Mutations in an antibody Fv modelled against a Bacillota CBS domain-containing protein

The Fv covered a surface of this CBS domain-containing protein made mostly of loops, with smaller contributions from helices and strands, where charged and polar side chains lay among hydrophobic ones. All structures were computed, and every effect on binding is a prediction drawn from them rather than a measurement.

Target sequence: MKSVKDIMTSDVSICHTNDQLSDAASMMKEKNVGAIPVCDDQGNLMGMVTDRDLVIRGYAAKKPDSTPIQQVMSDRMYSCTPDCSLEEASRIMAEHQVRRLPVVENGKLSGILSLGDLSTEEMSDHAAGVALQDISERPEVH

Starting Fv: VH: EVQLQQSGTVLARPGTSVKMSCKASGYTLKEYATHWVKQRPGQGLEWIGSIHLSLRSRNYKQKFKGKAKLTAVTSASTAYMEVNSLTNEDSAVYYCTRMSSSRYDYYWGQGTLVTVSA VL: DIQMTQTTSSLSASLGDRVTIGCRASQDIGTSLNWYQQKPDGAVRLLIYYANELASGVPSRFSGSGSGTHFSLTISNLEQEDIGTYFCHQHNNRLYTFGSGTKLEIK

Folding the sequences together gives this model.
Amino acid sequence: MKSVKDIMTSDVSICHTNDQLSDAASMMKEKNVGAIPVCDDQGNLMGMVTDRDLVIRGYAAKKPDSTPIQQVMSDRMYSCTPDCSLEEASRIMAEHQVRRLPVVENGKLSGILSLGDLSTEEMSDHAAGVALQDISERPEVH
Amino acid sequence: EVQLQQSGTVLARPGTSVKMSCKASGYTLKEYATHWVKQRPGQGLEWIGSIHLSLRSRNYKQKFKGKAKLTAVTSASTAYMEVNSLTNEDSAVYYCTRMSSSRYDYYWGQGTLVTVSA
Amino acid sequence: DIQMTQTTSSLSASLGDRVTIGCRASQDIGTSLNWYQQKPDGAVRLLIYYANELASGVPSRFSGSGSGTHFSLTISNLEQEDIGTYFCHQHNNRLYTFGSGTKLEIK
Repeated sequence: MKSVKDIMTSDVSICHTNDQLSDAASMMKEKNVGAIPVCDDQGNLMGMVTDRDLVIRGYAAKKPDSTPIQQVMSDRMYSCTPDCSLEEASRIMAEHQVRRLPVVENGKLSGILSLGDLSTEEMSDHAAGVALQDISERPEVH
Repeated sequence: EVQLQQSGTVLARPGTSVKMSCKASGYTLKEYATHWVKQRPGQGLEWIGSIHLSLRSRNYKQKFKGKAKLTAVTSASTAYMEVNSLTNEDSAVYYCTRMSSSRYDYYWGQGTLVTVSA
Repeated sequence: DIQMTQTTSSLSASLGDRVTIGCRASQDIGTSLNWYQQKPDGAVRLLIYYANELASGVPSRFSGSGSGTHFSLTISNLEQEDIGTYFCHQHNNRLYTFGSGTKLEIK
């Protein structure tokens, strides 16, 4: 039975709490992602910073580029464990309407699970089917 | 409205344990850390530890490892702290708080007074 | 653990005064420092977060400054309601620590 650790990305690009807003923006551009995990010096997951956070809480609030990321990031957290089933991970992603789910063990970041990781798995895994249905609902092109 | 409602005053004997509660309303408990803070009479605030259910993390100040146990029940929207092997040094007011590294959401319970006496 | 030092344990001042309360960290914590007020009845309120940001509903006569290892809280135009004990708090890592507090009395 496959679990999240079998398909997650374990070499995760992260920011640190005292990195600058511009560092987060550069990493989002470089990695082509809209959300980056934020950790402390000991690898504890402190939050996620999003491109929306940078715009609304950074730029619109007139924060200098040198502002520490932790001042604008969200501390509302959702995650799963490495042993989490793909079905459970899909439910969490659907519940929070997210495309990237941090994978943690005892508060430390172990990896990142993306919607793409789930969709790459075999079609017989109905956990991947549930997440794709909820997140992938888009207007059909006729 | 976010509120943290703590359980009432406890009178306890040395060597026993106490379990106190912190009921959260106005938010989803499992999505945020709940912190616990001790204050002895006439003394300052001392951080005990934190629990975050979604992160599956518990953090303790070293002196409280094995002394305090943090738990929570999502369906009851309640965090708990148990302090074991009580001594006079454990007589204090204990606060629960949603005290975050985030800039916007700080809420404190009213405190639970614990008095340890023979 | 990161140690937080408030060298002034108590401070006496008059209404309308400007007071400054200091806090020192044992290592560089950037701006990861909050200030709390504890009223005489035990109630705790956030005043300042991230060294210099005013919390919601806090009067503008409160201000914070500093970064790295040296921080201060300033109260201008001291009012009767400002009686209480003021604590600094570092949140640079998950092992939070508080300063010992500075008790403010009005005389």

Numbering is sequential along each chain. Binder residues carry the prefix VH or VL, and unprefixed residues belong to the target. Each step was built on the running best, initially the starting Fv, and compared with it.

Step 1, VH S57->R / VL Y50->M, was predicted to impair binding. VH S57 in CDR-H2 had only grazed N106 and G107, whereas VL Y50 in CDR-L2 had rested against Q70 and Q71 and hydrogen-bonded to the Q70 backbone. The variant could not be placed reliably, so the added bulk of arginine and the loss of the aromatic ring both remained possible causes.

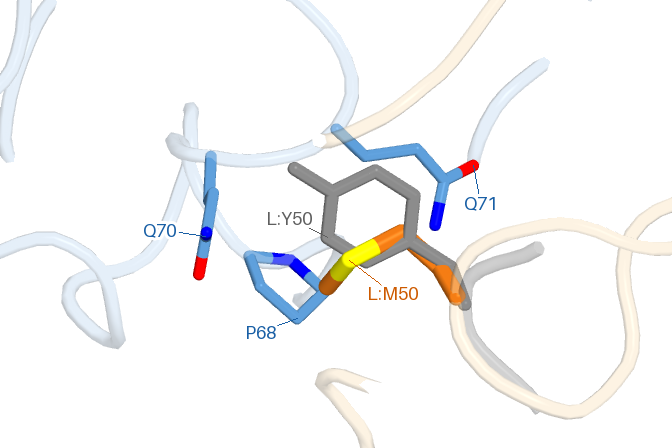
VL Y50->M near P68, Q70 and Q71, with the old side chain gray, the new one orange and target residues blue. The close-ups each come from a single predicted structure, whose polar contacts are dashed; the discussion ignores those that don't recur across predictions.

In step 2, VL N92->Y in CDR-L3 improved the modelled interface and became the running best. The asparagine had hydrogen-bonded to N18, and the tyrosine lay against that residue instead. A broad ring probably buried more of this loop than the small amide had.

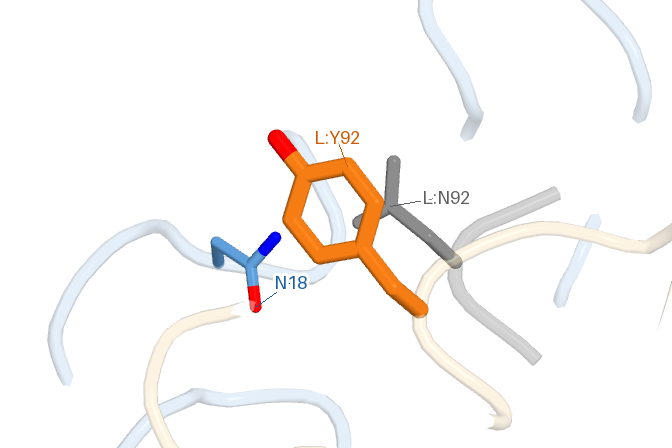
VL N92->Y beside N18.

Step 3, VH E31->M in CDR-H1, gave a much poorer predicted binder. The glutamate had leaned on R76 and formed a salt bridge with it, while hydrogen-bonding to H96 and, backbone to backbone, to M77. No dependable binding position emerged for the methionine variant, suggesting that a side chain of similar length could not replace the negative charge.

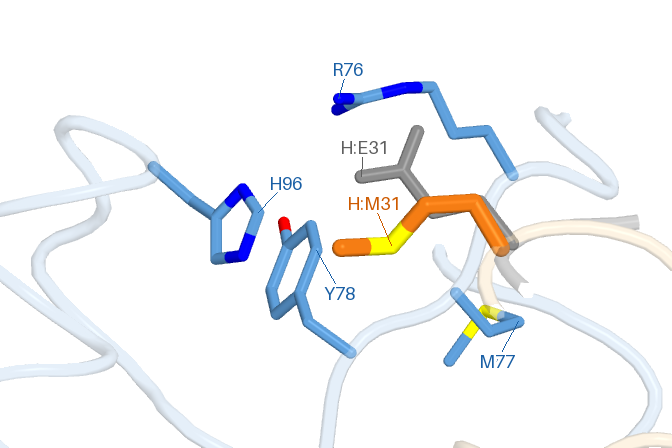
VH E31->M with R76, M77, Y78 and H96.

Step 4, VH Y32->I / VH H52->K / VL Y50->I, was predicted to destabilize the complex severely. VH Y32 in CDR-H1 had packed against D75 and R76, VH H52 in CDR-H2 had brushed D75 and M77, and VL Y50 had engaged Q70 and Q71 through packing and hydrogen bonds. The new arrangement was uncertain. Replacing both flat tyrosines with branched side chains was a plausible cause, though inseparable from the added lysine.

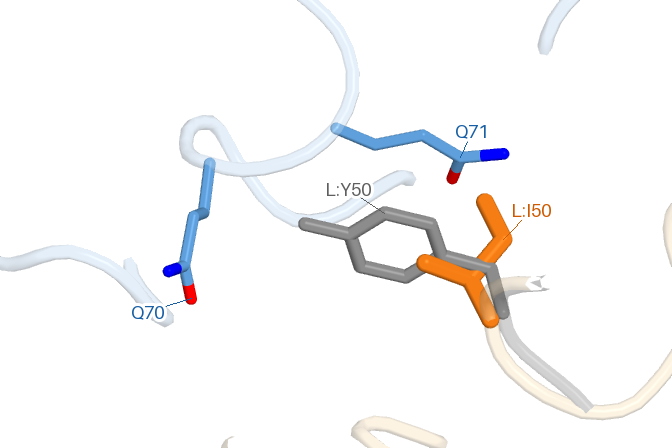
VL Y50->I near Q70 and Q71, with the variant laid onto the earlier design's pose.

With VH S54->T / VL E53->P / VL Y92->S in step 5, the modelled interface deteriorated sharply. VH S54 in CDR-H2 had used its backbone to hydrogen-bond to S79, VL E53 in CDR-L2 had formed a salt bridge with K63, and VL Y92 had covered N18. The mutations added a branch, removed a charge and deleted a ring, respectively, but without a trustworthy model none could be singled out.

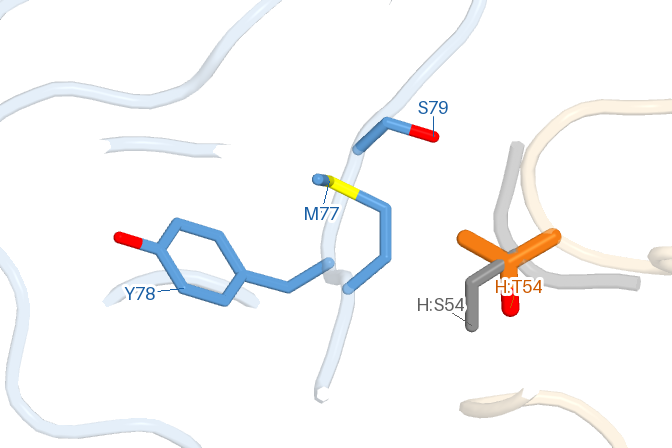
VH S54->T beside M77, Y78 and S79.

In step 6, VH Y32->L / VL S32->G / VL Y50->Q was predicted to impair binding greatly, and the Fv's placement was again unresolved. VL S32 in CDR-L1 had by then only skimmed N18 and Q70. As in step 4, the rings lying on D75 and R76 and on Q70 and Q71 were removed together, which hinted that at least one mattered.

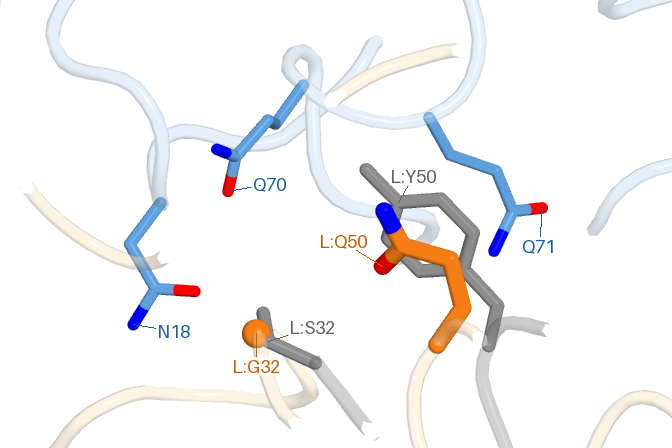
VL Y50->Q / VL S32->G with N18, Q70 and Q71.

Step 7, VH S54->H, yielded a poorer predicted binder. The histidine kept the backbone hydrogen bond to S79, added another to the S79 backbone and packed against M77 and Y78. These richer contacts did not explain the result, although the position may simply favor a small residue.

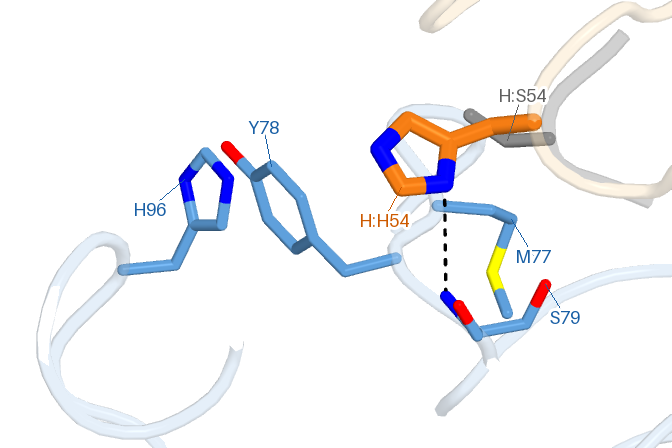
VH S54->H among M77, Y78, S79 and H96.

Step 8, VH S57->A / VH R103->E / VL Y50->W, was predicted to stabilize the complex and was carried forward. The alanine, like the serine, scarcely reached G107, and VH position 103 in CDR-H3 made no persistent contact with either charge. The tryptophan gave up tyrosine's hydrogen bonds but extended the packing from Q70 and Q71 to P68. A larger ring against proline was an attractive explanation, though no variant isolated it.

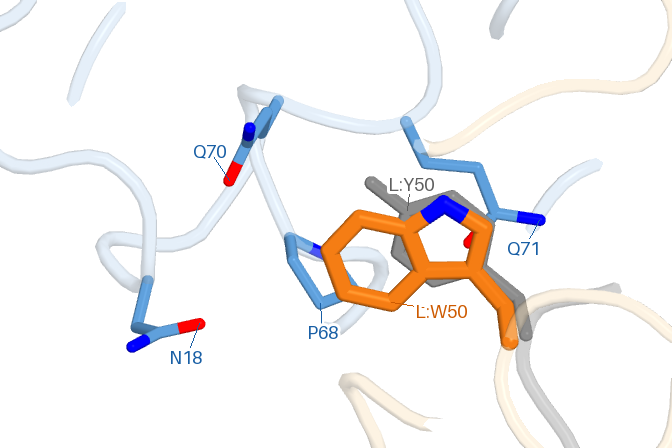
VL Y50->W with N18, P68, Q70 and Q71.

In step 9, VH R56->G / VH Y106->S produced a better predicted binder, the new running best. The CDR-H2 arginine had rested on T81, whereas glycine merely grazed N106 and G107. Neither residue at VH position 106 in CDR-H3 held a lasting contact. Elsewhere, hydrogen bonds appeared from VH S101 to D75, VH S102 to the M73 backbone and VL Y92 to N18, and VH D105 no longer lay near the like-charged D75. The smaller side chains may have let the loops settle more favorably.

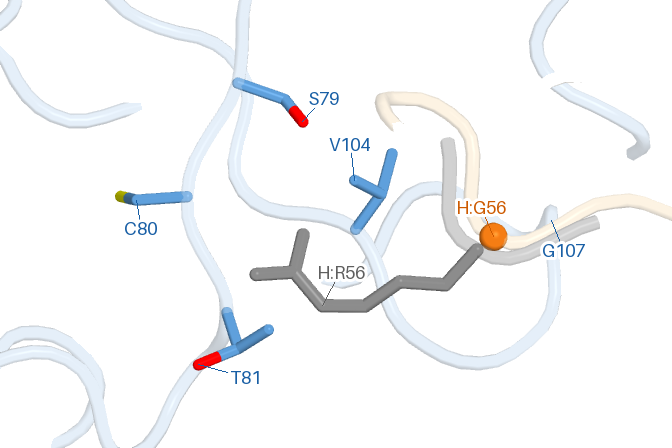
VH R56->G near S79, C80, T81, V104 and G107.

Step 10, VH S101->T / VH S102->A in CDR-H3, left predicted binding essentially unchanged and was not kept. Threonine retained a hydroxyl and the same hydrogen bonds to D75. Alanine lost serine's bond to the M73 backbone but reached D75 through its own backbone, perhaps an even exchange.

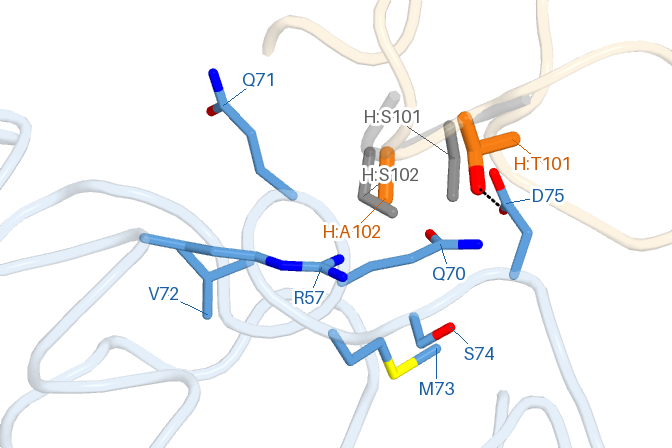
VH S101->T / VH S102->A with R57 and Q70 through D75.

Step 11, VH Y32->A, was predicted to destabilize the complex markedly. Alanine made no stable contact where the ring had packed against D75 and R76. VH E31 also lost its packing against R76, and VH S101 its hydrogen bonds to D75. The tyrosine thus appeared to support its neighbors too, consistent with steps 4 and 6.

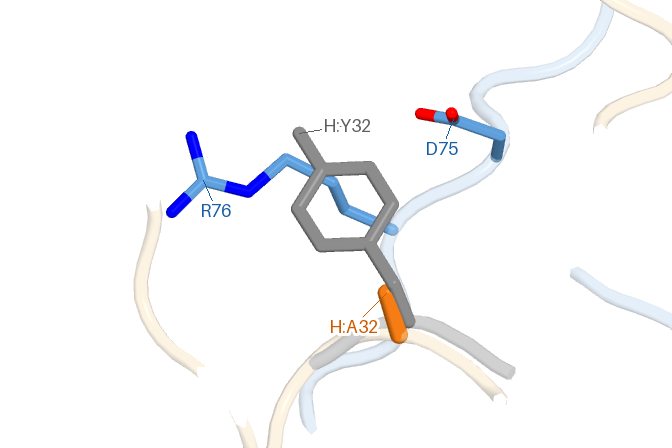
VH Y32->A beside D75 and R76.

After VL R94->V in CDR-L3, step 12, the modelled interface improved, and this variant became the running best. Arginine had formed a salt bridge with D40 and lain against N44. Valine hydrogen-bonded to D40 through its backbone and packed against both N44 and M46, suggesting that a compact hydrophobic fit outweighed an exposed charge pair. VH S101 gained a hydrogen bond to Q70, VH S102 met Q71 and VL S32 bonded to N18, while the bonds from the VH S101 backbone to D75 and from VL Y92 to N18 disappeared.

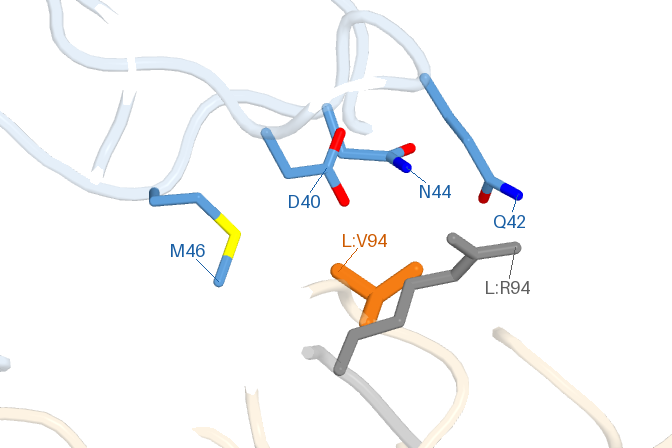
VL R94->V with D40, Q42, N44 and M46.

Step 13, VH G56->P, was predicted to impair binding heavily and left the complex poorly defined. Glycine had made only glancing contact with N106 and G107. Since arginine had also been accommodated here, proline's rigid backbone was the likely problem, perhaps disturbing the adjacent VH L55, which had packed against M77 and V104 in the starting Fv.

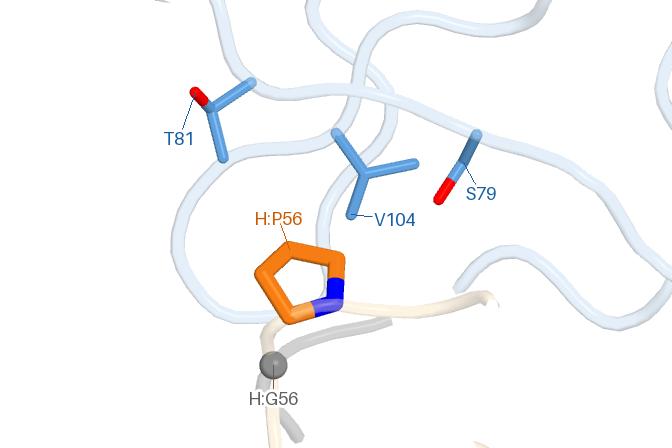
VH G56->P near S79, T81 and V104.

With VH N59->G / VL G30->T in step 14, the modelled interface deteriorated. Faint contacts from CDR-H2 to N44 and from CDR-L1 to N18, respectively, vanished. The VH S102 backbone gained a bond to D75, but that residue's packing against Q71 was lost, as were the contacts of VL S32 with N18 and VL Y92 with D41. Either mutation could have shifted the loops, since adding or removing glycine alters backbone freedom.

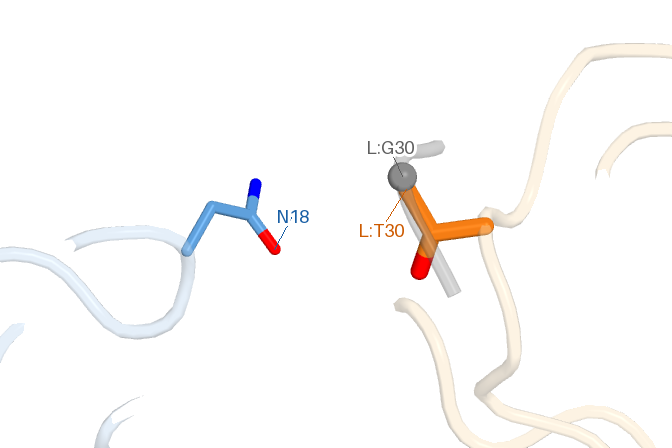
VL G30->T beside N18.

Step 15, VL I29->Q in CDR-L1, made neither a better nor a poorer predicted binder, and the running best stood. Both side chains were marginal to N18. New backbone hydrogen bonds from VH S101 and VH S102 to D75 may have been offset by the loss of VL N93's bond to D41 and the approach of VH E31 to the like-charged E95.

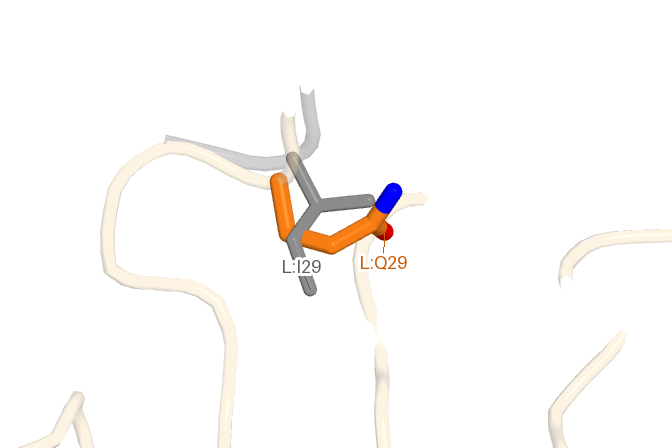
VL I29->Q, with no target residue close enough to be drawn.

Step 16, VL V94->S, was predicted to destabilize the complex. Serine hydrogen-bonded to N44 but lacked valine's packing against N44 and M46 and its backbone bond to D40. VL N93 lost its bond to D41, and VH S101 traded its bond to Q70 for a backbone bond to D75. Together with step 12, this suggested that the site rewarded hydrophobic contact rather than smallness alone.

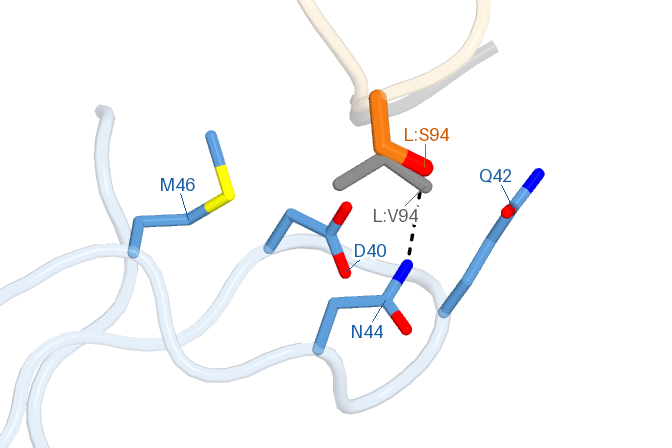
VL V94->S with D40, Q42, N44 and M46.

The best design overall came from step 12 and carried VH R56->G / VH S57->A / VH R103->E / VH Y106->S / VL Y50->W / VL N92->Y / VL R94->V. It was a far better predicted binder than the starting Fv, with a confidently modelled interface, although VH E103 sat against the like-charged D75.

Final Fv: VH: EVQLQQSGTVLARPGTSVKMSCKASGYTLKEYATHWVKQRPGQGLEWIGSIHLSLGARNYKQKFKGKAKLTAVTSASTAYMEVNSLTNEDSAVYYCTRMSSSEYDSYWGQGTLVTVSA VL: DIQMTQTTSSLSASLGDRVTIGCRASQDIGTSLNWYQQKPDGAVRLLIYWANELASGVPSRFSGSGSGTHFSLTISNLEQEDIGTYFCHQHYNVLYTFGSGTKLEIK

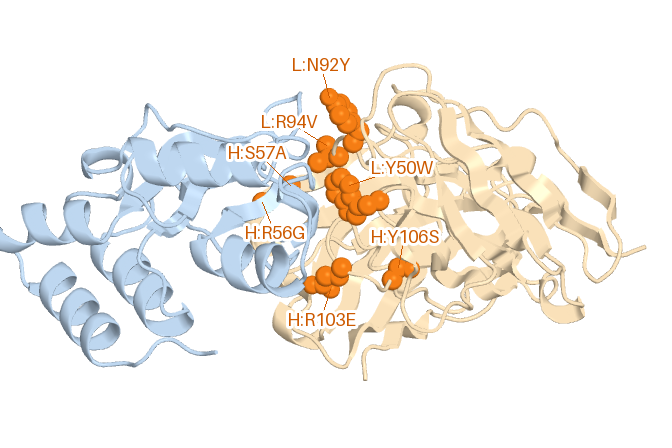
The final complex, with the target pale blue, the binder pale orange and side chains that differ from the start as orange spheres.

For this target, the predictions favored an acidic residue at VH 31 facing R76 and an aromatic ring at VH 32 over D75 and R76. They also favored a ring at VL 92 against H16, N18 and D41, and a compact hydrophobic side chain at VL 94 against N44 and M46. With less direct evidence, they supported a large aromatic at VL 50 over P68, Q70 and Q71, and small residues at VH 54, 101 and 102 that hydrogen-bond along the stretch from Q70 to S79. VH L55 against M77 and V104 and VL E53 paired with K63 persisted but were never tested alone. The predictions argued against removing the VH 31 charge or the interface rings, enlarging VH 54, placing proline at VH 56, or trading hydrophobic packing at VL 94 for a polar contact.